The GGDEF domain of the bifunctional diguanylate cyclase/cyclic di-GMP phosphodiesterase MucR, from Pseudomonas aeruginosa, poses a mixed chemical problem. Its helices and strands set hydrophobic side chains among acidic and basic ones, so a binder has to cover greasy surface without burying charges unpaired.

Target sequence: RRFAVLFMDLDGFKAVNDAYGHHLGDLLLIEVAERIRANVRAQDTIARLGGDEFVLLIEAREPADAATLAEKLVKRISQPYQISRHEVRISASIGIALYPGDGQTRHELMINADAAMYHAKDQGRNGYCFFES

Starting antibody Fv: VH: QITLKESGPTLVKPTQTLTLTCSFSGFPVGSSARRVGWIRQPPGKALEWLALIRSNDDTYHTTSLKTRLTISKDTSKNQVVLTMTNMDPVDTATYYCARASYTFGGAYYYFYIWGQGTTVTVSS VL: ELVLTQPPSVSAAPGQKVTISCSGSSSNLENYYVSWYQQLPGTAPKLLIYDNDERESGIPDRFSGSKSGTSATLGITGLQTGDEADYYCGTSDSSTGESVFGGGTELTVL

Predicted complex (target, then binder):
């Protein structure tokens, strides 16, 4: 069965905490989680790894399925947030690893999606990358 | 191949501050100083977790040593740094840095790559 | 605070099977994921098992992990002299950021 692991990290979340405090940062994370849930199916798995990191497990018959979701999430997460009296903006960098081509185990897929996410940050953030060996 | 390496002094005197660094090789540039923890092991004794720094720079420290420990990144050198103040002979140990990965469910982590360790002796 | 308890030592002959237990000071390891580490003499620890029962890449299938309710178990079959090492269980709590290791178990192959 083919699926994809999407590893997501919020760009600049530390700066939000520094500027507005951790309470507002926590509220932002709640809003981000809600946007992610609104853009995935009920059978898709979403996990927050603590702080500003999220992981998604989605069914992906082909790489384009994962790319379409990643592109949608990047766009939706970058839209402004109204939190308390503040308008807050944040973006996401997403790495994609495809089962089975990018790993046979849960561990391998997580490591490779993480590496791809870092490539997205290196490419300018606010985007996504597939893992390439 | 991905490796971690600890470096720092092998001998410090009581009351001095210990500074250890964790360096990374085999990772893409800038990707290696993520989710790194420090663990120590006194001679003949068990592993003791000390601290963890996450990708977002949140830091965590074992409660008993929290006031003595600082973990940080040196982004210019792509290193993770552990600082431990007011060293005492009981702090003599081998110190390891290790990279963590999270469980897929997100609630837990484990250390999947370890450095070789550096032995620090605290003696007058 | 969670404390992980392991037997201080176990021993068995080459070719035999051994198990090493890990139990929590709280009654419920059910909600925790356990990892196992091997430390050969004079070396750094190495991850064997993560997520209770998943083998790390390159670990032979004669090493296995399981978790039942209040305890976790590392099993080693076909015991070899090269398996003489200290074995540690560990877990973490991402909500507090804390991690903990068991006291370690010394395996002797006689």
């Amino acid at each position: 069965r083919r699926f994809a692991v999407l590893f997501m990290d919020l760009d600049g979340f530390k700066a939000v905490n520094d500027a507005y405090g951790h309470h507002l940062g926590d509220l932002l994370l709640i809003e981000v989680a809600e946007r992610i849930r609104a853009n995935v199916r009920a059978q898709d798995t979403i996990a927050r790894l603590g702080g500003d990191e999220f992981v998604l497990l989605i069914e992906a018959r082909e790489p384009a399925d994962a790319a379409t979701l990643a592109e949608k999430l990047v766009k939706r997460i970058s839209q402004p947030y109204q939190i308390s009296r503040h308008e807050v903006r944040i973006s996401a960098s997403i790495g994609i690893a495809l089962y089975p081509g990018d790993g046979q185990t849960r561990h391998e897929l997580m490591i490779n999606a993480d590496a791809a996410m870092y490539h997205a940050k290196d490419q300018g953030r606010n985007g996504y990358c597939f893992f390439e060996s | 191949q991905i490796t971690l390496k600890e470096s720092g002094p092998t001998l410090v005197k009581p009351t001095q501050t210990l500074t250890l660094t964790c360096s990374f090789s085999g990772f893409p540039v800038g990707s290696s100083a993520r989710r790194v923890g420090w663990i120590r092991q006194p001679p003949g004794k068990a592993l003791e977790w000390l601290a963890l720094i996450r990708s977002n720079d949140d830091t965590y420290h074992t409660t008993s040593l929290k006031t003595r420990l600082t973990i940080s990144k040196d982004t210019s050198k792509n290193q993770v740094v552990l600082t431990m103040t007011n060293m005492d002979p009981v702090d003599t140990a081998t110190y390891y840095c290790a990279r963590a990965s999270y469980t897929f469910g997100g609630a837990y982590y484990y250390f999947y790559i370890w450095g070789q360790g550096t032995t620090v002796t605290v003696s007058s | 605070e969670l404390v992980l308890t392991q037997p201080p030592s176990v021993s068995a002959a080459p070719g035999q099977k051994v198990t090493i237990s890990c139990s929590g000071s709280s009654s419920n390891l059910e909600n925790y994921y356990v990892s196992w580490y091997q430390q050969l003499p004079g070396t750094a620890p190495k991850l064997l098992i993560y997520d209770n029962d998943e083998r790390e890449s390159g670990i032979p299938d004669r090493f296995s992990g399981s978790k039942s309710g209040t305890s976790a178990t590392l099993g080693i079959t076909g015991l070899q002299t090269g398996d003489e090492a200290d074995y540690y269980c560990g877990t973490s709590d991402s909500s507090t950021g804390e991690s903990v290791f068991g006291g370690g178990t010394e395996l002797t192959v006689l």

Numbering is sequential along each chain. Every structure and outcome here is a computed prediction, untested by experiment. The starting Fv, our first lead, has no reliable pose on the target.

## Mutant 1

Carrying heavy-chain S31A + R54Y + Y102F + Y112D, the binder is predicted to engage the target as poorly as the current lead. Neither settles into a definite pose, so there are no contacts to compare, and the lead stays.

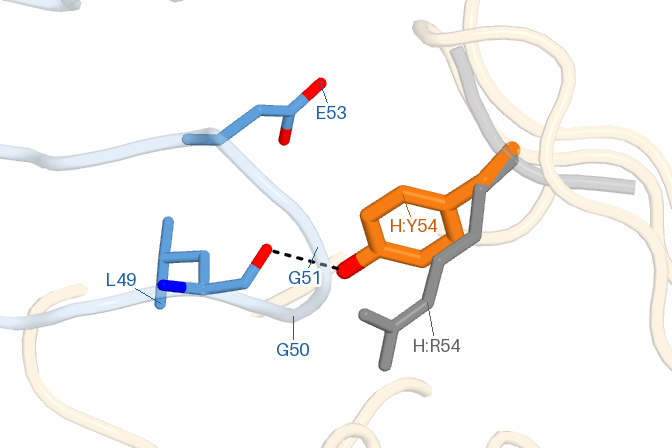
Heavy-chain R54Y, with the old side chain gray, the new one orange, and target Leu49, Gly50, Gly51 and Glu53 blue. In every panel, a dashed line is a polar contact in that particular model; only those that persist from model to model count as bonds in the text.

## Mutant 2

For predicted binding, heavy-chain R54Y + G105D + Y112D is neutral. Making the loops more acidic still yields no dependable placement, and nothing is kept.

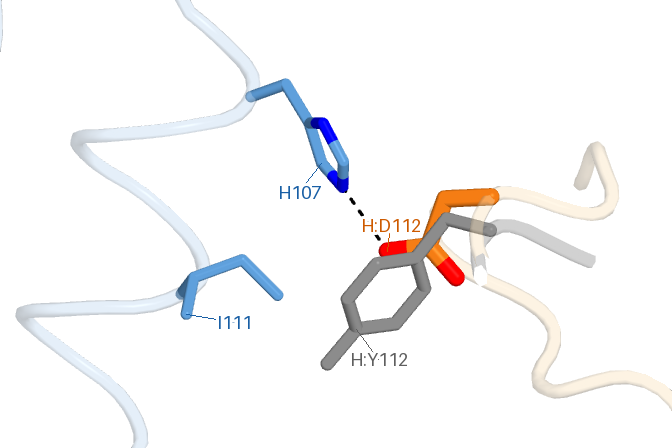
Heavy-chain Y112D beside target His107 and Ile111.

## Mutant 3

Heavy-chain S31A + S101V produces far tighter predicted binding than the current lead. A defined pose appears, with Ala31 of CDR-H1 against target Ala115 and Val101 of CDR-H3 on target Arg106, His107 and Met110. Replacing hydroxyls with nonpolar groups probably makes this helical surface cheaper to bury, though neither substitution is tested alone. Both carry forward into the new lead.

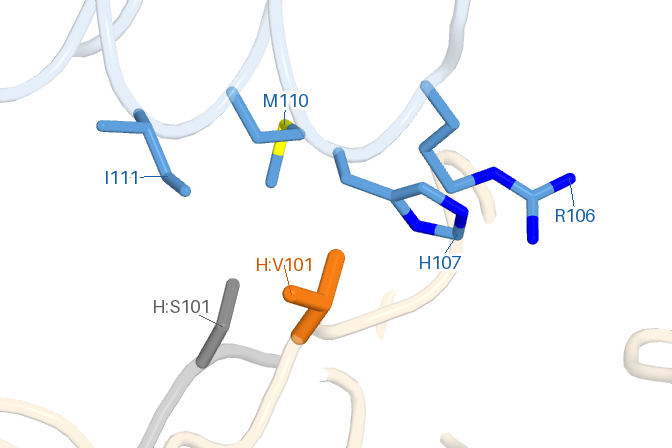
Heavy-chain S101V with target Arg106, His107, Met110 and Ile111.

## Mutant 4

Heavy-chain V29L + Y102F + Y112D: predicted binding deteriorates sharply versus the current lead. The lead's Val29 grazes target Ala115, its Tyr102 rests on target Leu49, and its Tyr112 covers target His107 and Ile111. The mutant has no trustworthy pose, and these contacts do not explain why.

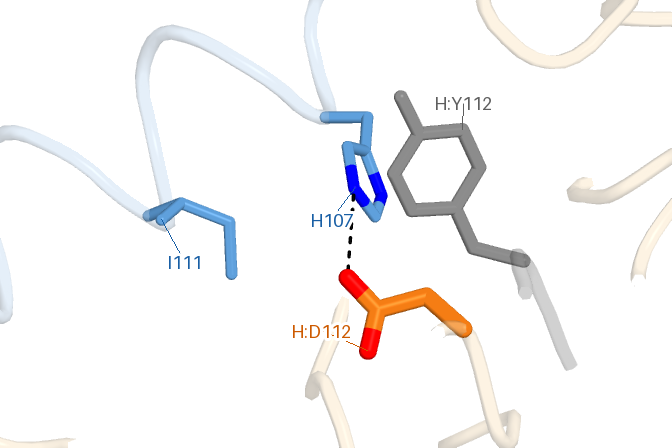
Heavy-chain Y112D near target His107 and Ile111.

## Mutant 5

With heavy-chain Y102F + T103S + F104M + Y112D, the modelled interaction roughly matches the current lead's. Phe102 keeps target Leu49, and Ser103 remains peripheral. Met104 occupies phenylalanine's patch of target Val5, Leu57, Arg106 and Met110, adding Leu109. Asp112 gives up target Ile111 but hydrogen-bonds to His107. The pose shifts, gaining light-chain contacts and losing packing by heavy-chain Pro28. The trades appear to cancel, and the lead stays.

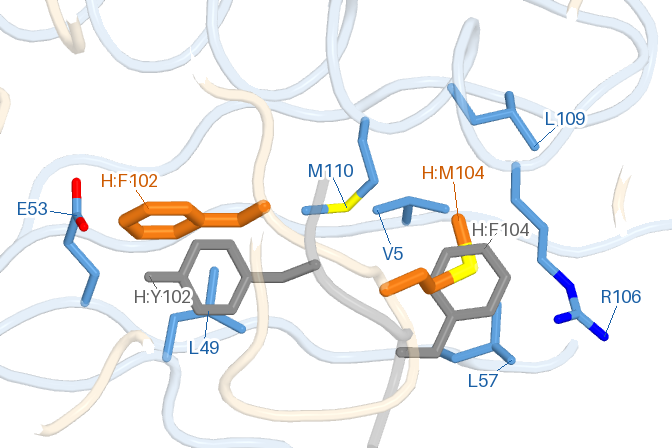
Heavy-chain F104M + Y102F among target Val5, Leu49, Leu57 and Met110.

## Mutant 6

As far as predicted binding goes, heavy-chain R54D + S55R + V101Q + G106W is highly detrimental. No clear pose survives. Asp54 puts a like charge where arginine pairs with target Glu53, Gln101 makes a packing position polar, and Trp106 adds bulk where glycine skims target Ala47 to Leu49. Any of these could contribute.

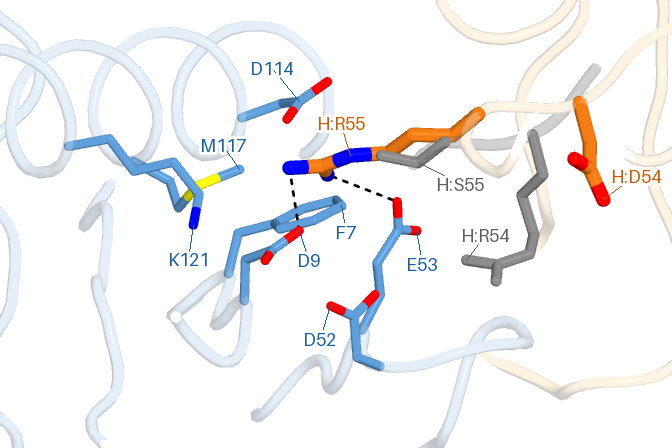
Heavy-chain S55R + R54D with target Asp9, Asp52, Glu53 and Asp114.

## Mutant 7

Compared with the current lead, heavy-chain R54Y + Y112D gives looser computed binding. The lead's Arg54 forms a salt bridge with target Glu53 and a hydrogen bond to the Gly50 backbone, whereas Tyr54 finds no lasting partner in a shifted pose. Asp112 behaves as in mutant 5, so losing the arginine is the likelier cost in this background.

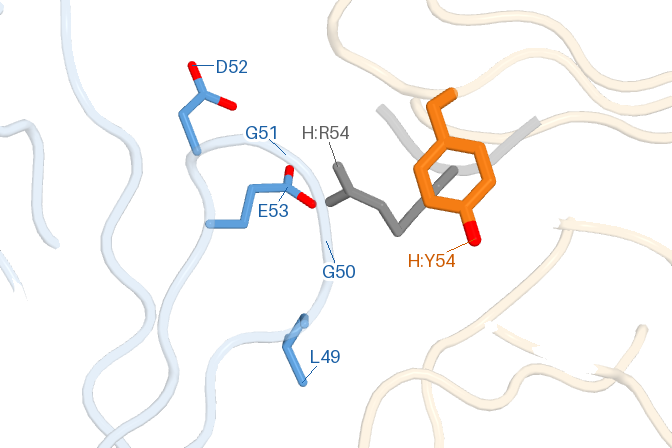
Heavy-chain R54Y beside target Leu49 through Glu53.

## Mutant 8

Heavy-chain P28Y + F104D with light-chain E56Q: expected binding falls far below the current lead's. The pose becomes uncertain. In the lead, heavy-chain Pro28 lies against target Ile111, Ala115 and Phe131, and light-chain Glu56 hydrogen-bonds to target His107. Placing heavy-chain Asp104 at a largely hydrophobic patch is plausibly costly, but its effect is not isolated.

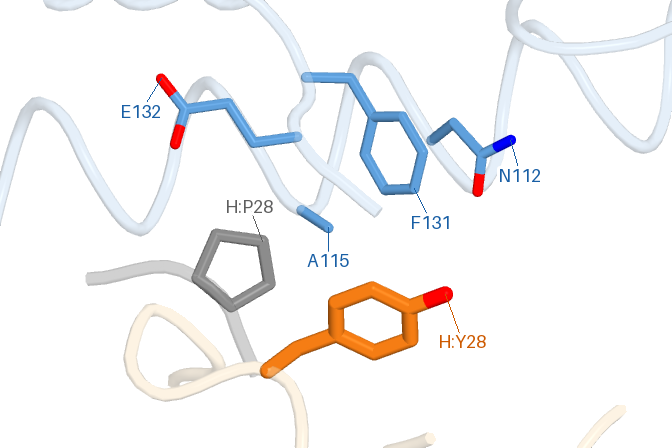
Heavy-chain P28Y, with the old binder laid onto the new pose, near target Asn112, Ala115, Phe131 and Glu132.

## Mutant 9

Carrying heavy-chain A31F + R35D + S55I, the binder forms a much weaker predicted interaction than the current lead. It cannot be placed reliably. The lead's Arg35 bridges target Glu53 and Asp114, so aspartate probably turns attraction into repulsion. Phe31 may also crowd target Ala115.

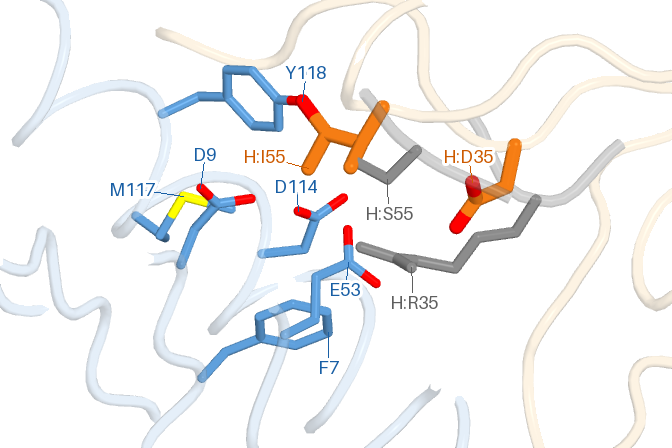
Heavy-chain S55I + R35D with target Phe7, Asp9, Glu53 and Asp114.

## Mutant 10

For modelled binding, heavy-chain V29S + V101L is strongly detrimental. Leu101 retains target His107 and Met110 but loses Arg106. The pose shifts: Ser29 meets target Asp122, neighbouring CDR-H1 residues reach target Tyr118, and heavy-chain Pro28 loses its packing. The new contacts apparently fail to repay the old.

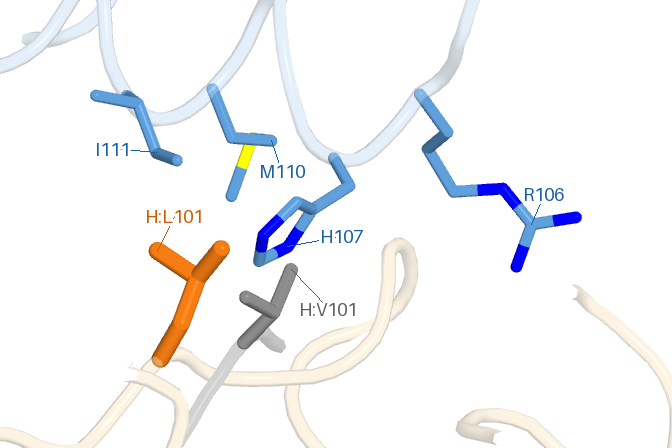
Heavy-chain V101L with target Arg106, His107, Met110 and Ile111.

## Mutant 11

Heavy-chain V29L + A100I + Y102F + F104M produces tighter predicted binding than the current lead. Phe102, lacking the hydroxyl, now meets target Phe7 as well as Leu49, and flexible Met104 lies on target Leu57, Arg106 and Met110. Leu29 and Ile100 make no persistent target contact and may shape the loops.

Elsewhere, heavy-chain Phe27 gains target Phe131 and Ser133, and heavy-chain Val101 gains target Ile111. Heavy-chain Ala31 leaves target Ala115, and heavy-chain Arg54 loses its salt bridge and hydrogen bond. Broader nonpolar packing seems to outweigh these losses, and all four substitutions enter the lead.

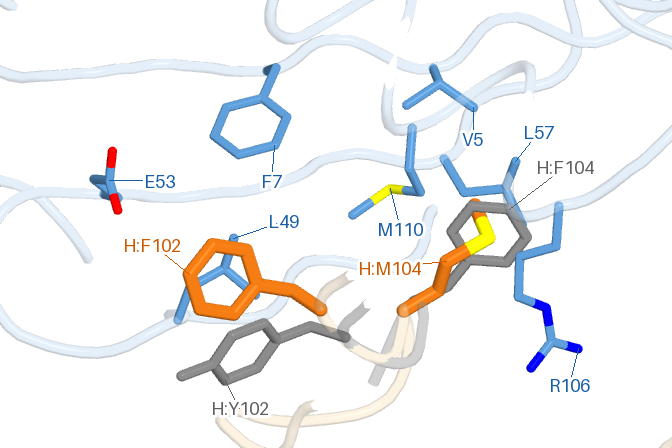
Heavy-chain F104M + Y102F among target Phe7, Leu49, Leu57 and Met110.

## Mutant 12

Heavy-chain R34M with light-chain Y50L: computed binding deteriorates greatly versus the current lead. No settled pose remains. Heavy-chain Arg34 only brushes target Tyr118, while light-chain framework Tyr50 lies against target Arg106 and His107. Losing that broad ring may matter, though so may losing the charge.

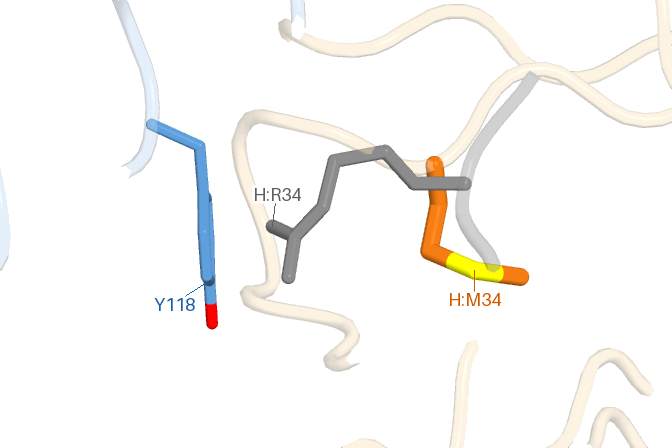
Heavy-chain R34M beside target Tyr118.

## Mutant 13

With heavy-chain T103S + Y112D, the predicted interaction is about as strong as the current lead's. Ser103 stays marginal, and Asp112 again trades target Ile111 for a hydrogen bond to His107. Heavy-chain Arg54 recovers its polar contacts while CDR-H1 loses packing, an apparently even exchange. Neither substitution is kept.

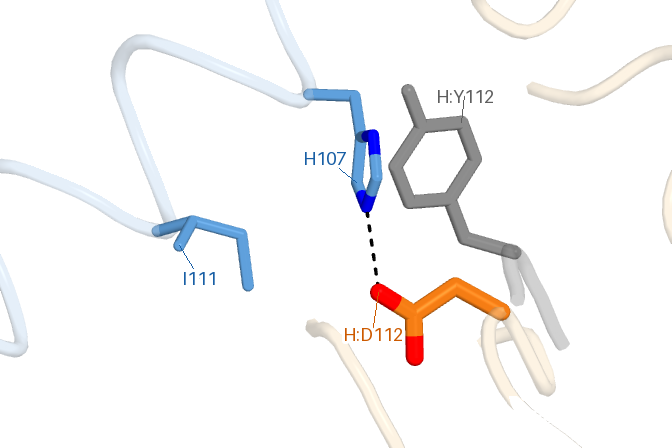
Heavy-chain Y112D with target His107 and Ile111.

## Mutant 14

Heavy-chain S55R + F102Y + Y112F with light-chain S92T is very detrimental to predicted binding. Arg55 gains salt bridges to target Asp9 and Asp52, and Phe112 keeps tyrosine's contacts. However, Tyr102 loses target Phe7, and heavy-chain Phe27 and Pro28 lose packing. Added salt bridges need not mean a better interface.

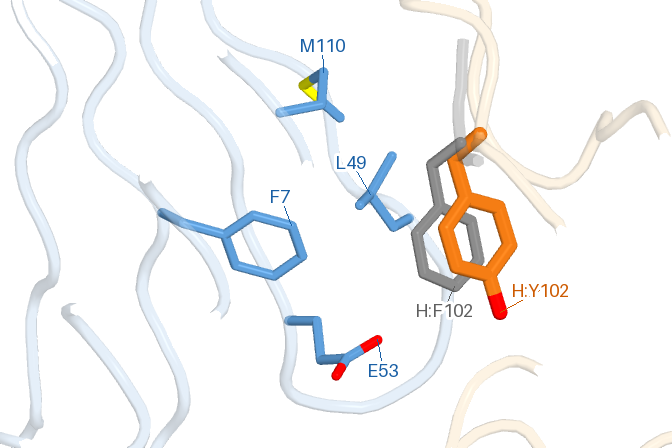
Heavy-chain F102Y near target Phe7, Leu49, Glu53 and Met110.

## Mutant 15

Relative to the current lead, heavy-chain M104L + A107E + Y112D with light-chain L29F gives looser modelled binding. Leu104 keeps methionine's partners and adds target Val5, while heavy-chain Glu107 and light-chain Phe29 hold no lasting contact. Asp112 and the lost CDR-H1 packing resemble mutant 13, so the contacts leave the decline unexplained.

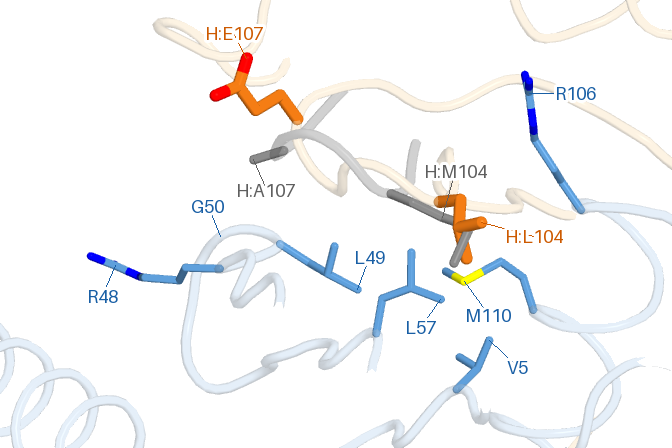
Heavy-chain M104L + A107E with target Val5, Leu49, Leu57 and Met110.

## Mutant 16

Heavy-chain S32G + R54Y + F102Y + M104F: predicted binding drops steeply versus the current lead. Tyr102 again loses target Phe7. Phe104 leaves target Arg106 and Met110 for Thr45 and Val55, keeping Leu57. Gly32 and Tyr54 have no stable target partners, so a poorer CDR-H3 fit is a reasonable inference.

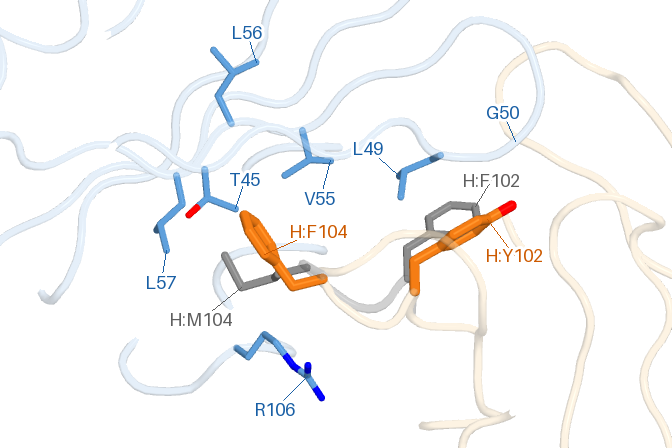
Heavy-chain M104F + F102Y among target Thr45, Leu49, Val55 and Leu57.

## Mutant 17

Carrying heavy-chain R54Y + Y60F + Y112D and light-chain E98T, the binder is expected to bind about as well as the current lead. Tyr54 rests on target Gly50, Asp112 hydrogen-bonds to target His107, and the other two make no sustained contact. Unlike in mutant 7, the replaced arginine has no salt bridge to lose, which may explain the tolerance. The lead stays.

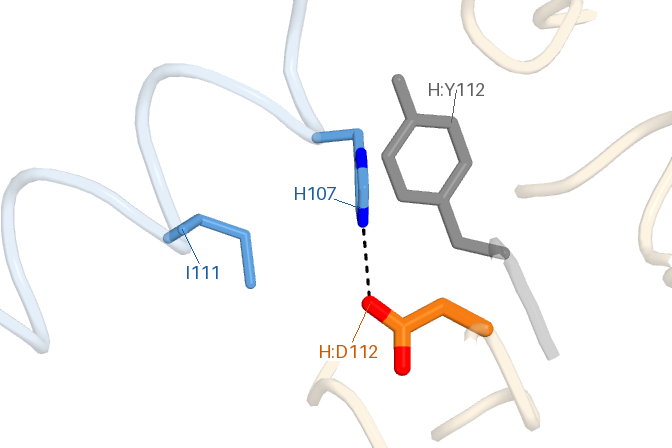
Heavy-chain Y112D next to target His107 and Ile111.

## Mutant 18

For computed binding, heavy-chain F27I + D57Q + M104E with light-chain E56T is severely detrimental. The pose is no longer defined. The mutant removes the ring lying on target Phe131 and the carboxylate bonded to target His107, and introduces charge near target Leu57 and Met110. As in mutant 8, the causes cannot be separated.

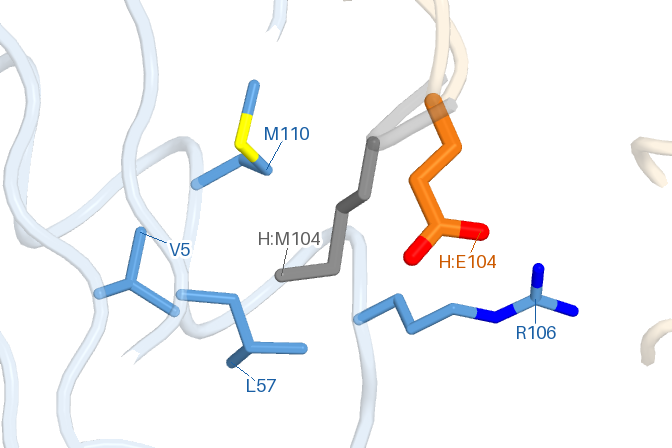
Heavy-chain M104E with target Val5, Leu57, Arg106 and Met110.

## Mutant 19

Heavy-chain T103S with light-chain N31D + E98S produces tighter predicted binding than the current lead. Ser103 grazes target Leu49 just as threonine does, and neither light-chain position has a steady target partner before or after. Direct contacts do not explain the gain. All three are kept.

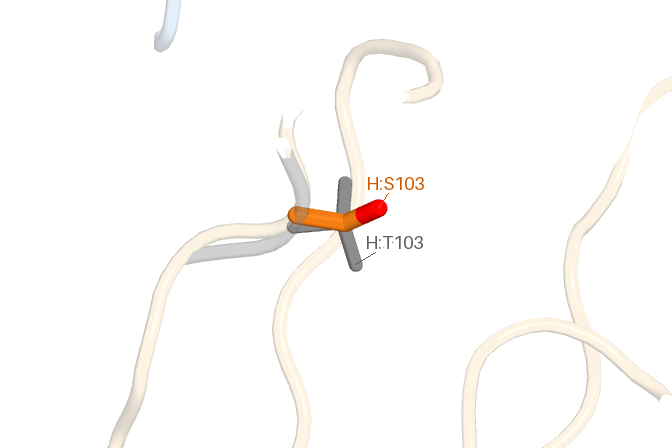
Heavy-chain T103S, with no target residue close enough to draw.

## The final design

Mutant 19 is the best overall, with a confidently modelled interface and far better predicted binding than the start. It carries heavy-chain V29L + S31A + A100I + S101V + Y102F + T103S + F104M and light-chain N31D + E98S.

Final sequence: VH: QITLKESGPTLVKPTQTLTLTCSFSGFPLGASARRVGWIRQPPGKALEWLALIRSNDDTYHTTSLKTRLTISKDTSKNQVVLTMTNMDPVDTATYYCARIVFSMGGAYYYFYIWGQGTTVTVSS VL: ELVLTQPPSVSAAPGQKVTISCSGSSSNLEDYYVSWYQQLPGTAPKLLIYDNDERESGIPDRFSGSKSGTSATLGITGLQTGDEADYYCGTSDSSTGSSVFGGGTELTVL

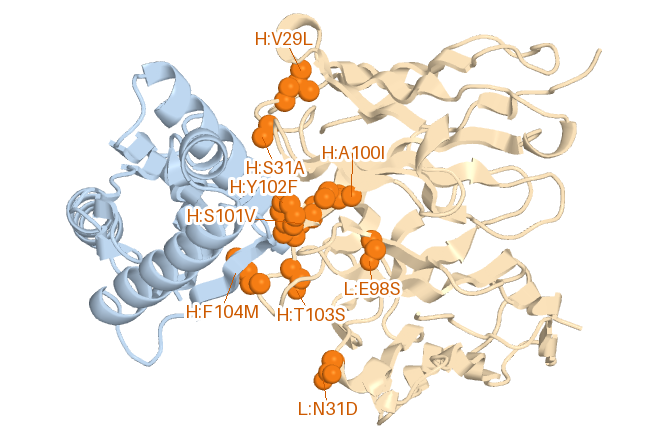
The final complex, with the target pale blue, the binder pale orange and side chains that differ from the start as orange spheres.

The predictions favor a nonpolar core in heavy-chain CDR-H3: compact Val101 against target His107, Met110 and Ile111, hydroxyl-free Phe102 against target Phe7 and Leu49, and flexible Met104 against target Val5 and Met110. Heavy-chain Phe27 and Pro28 extend the packing to target Phe131.

Around that core, they favor complementary charges. Heavy-chain Arg35 pairs with target Glu53 and Asp114, and heavy-chain Arg99 also pairs with the latter. Light-chain Asp51 and Glu54 meet target Arg106, while light-chain Tyr50 and Glu56 offer target His107 a ring and a hydrogen bond. Heavy-chain position 112 can take tyrosine or aspartate in some backgrounds.

The changes to avoid, each inferred from mutants with several substitutions, are acids at heavy-chain 35 or 104, glutamine or leucine at heavy-chain 101, a restored hydroxyl at heavy-chain 102, and loss of light-chain Tyr50 or Glu56.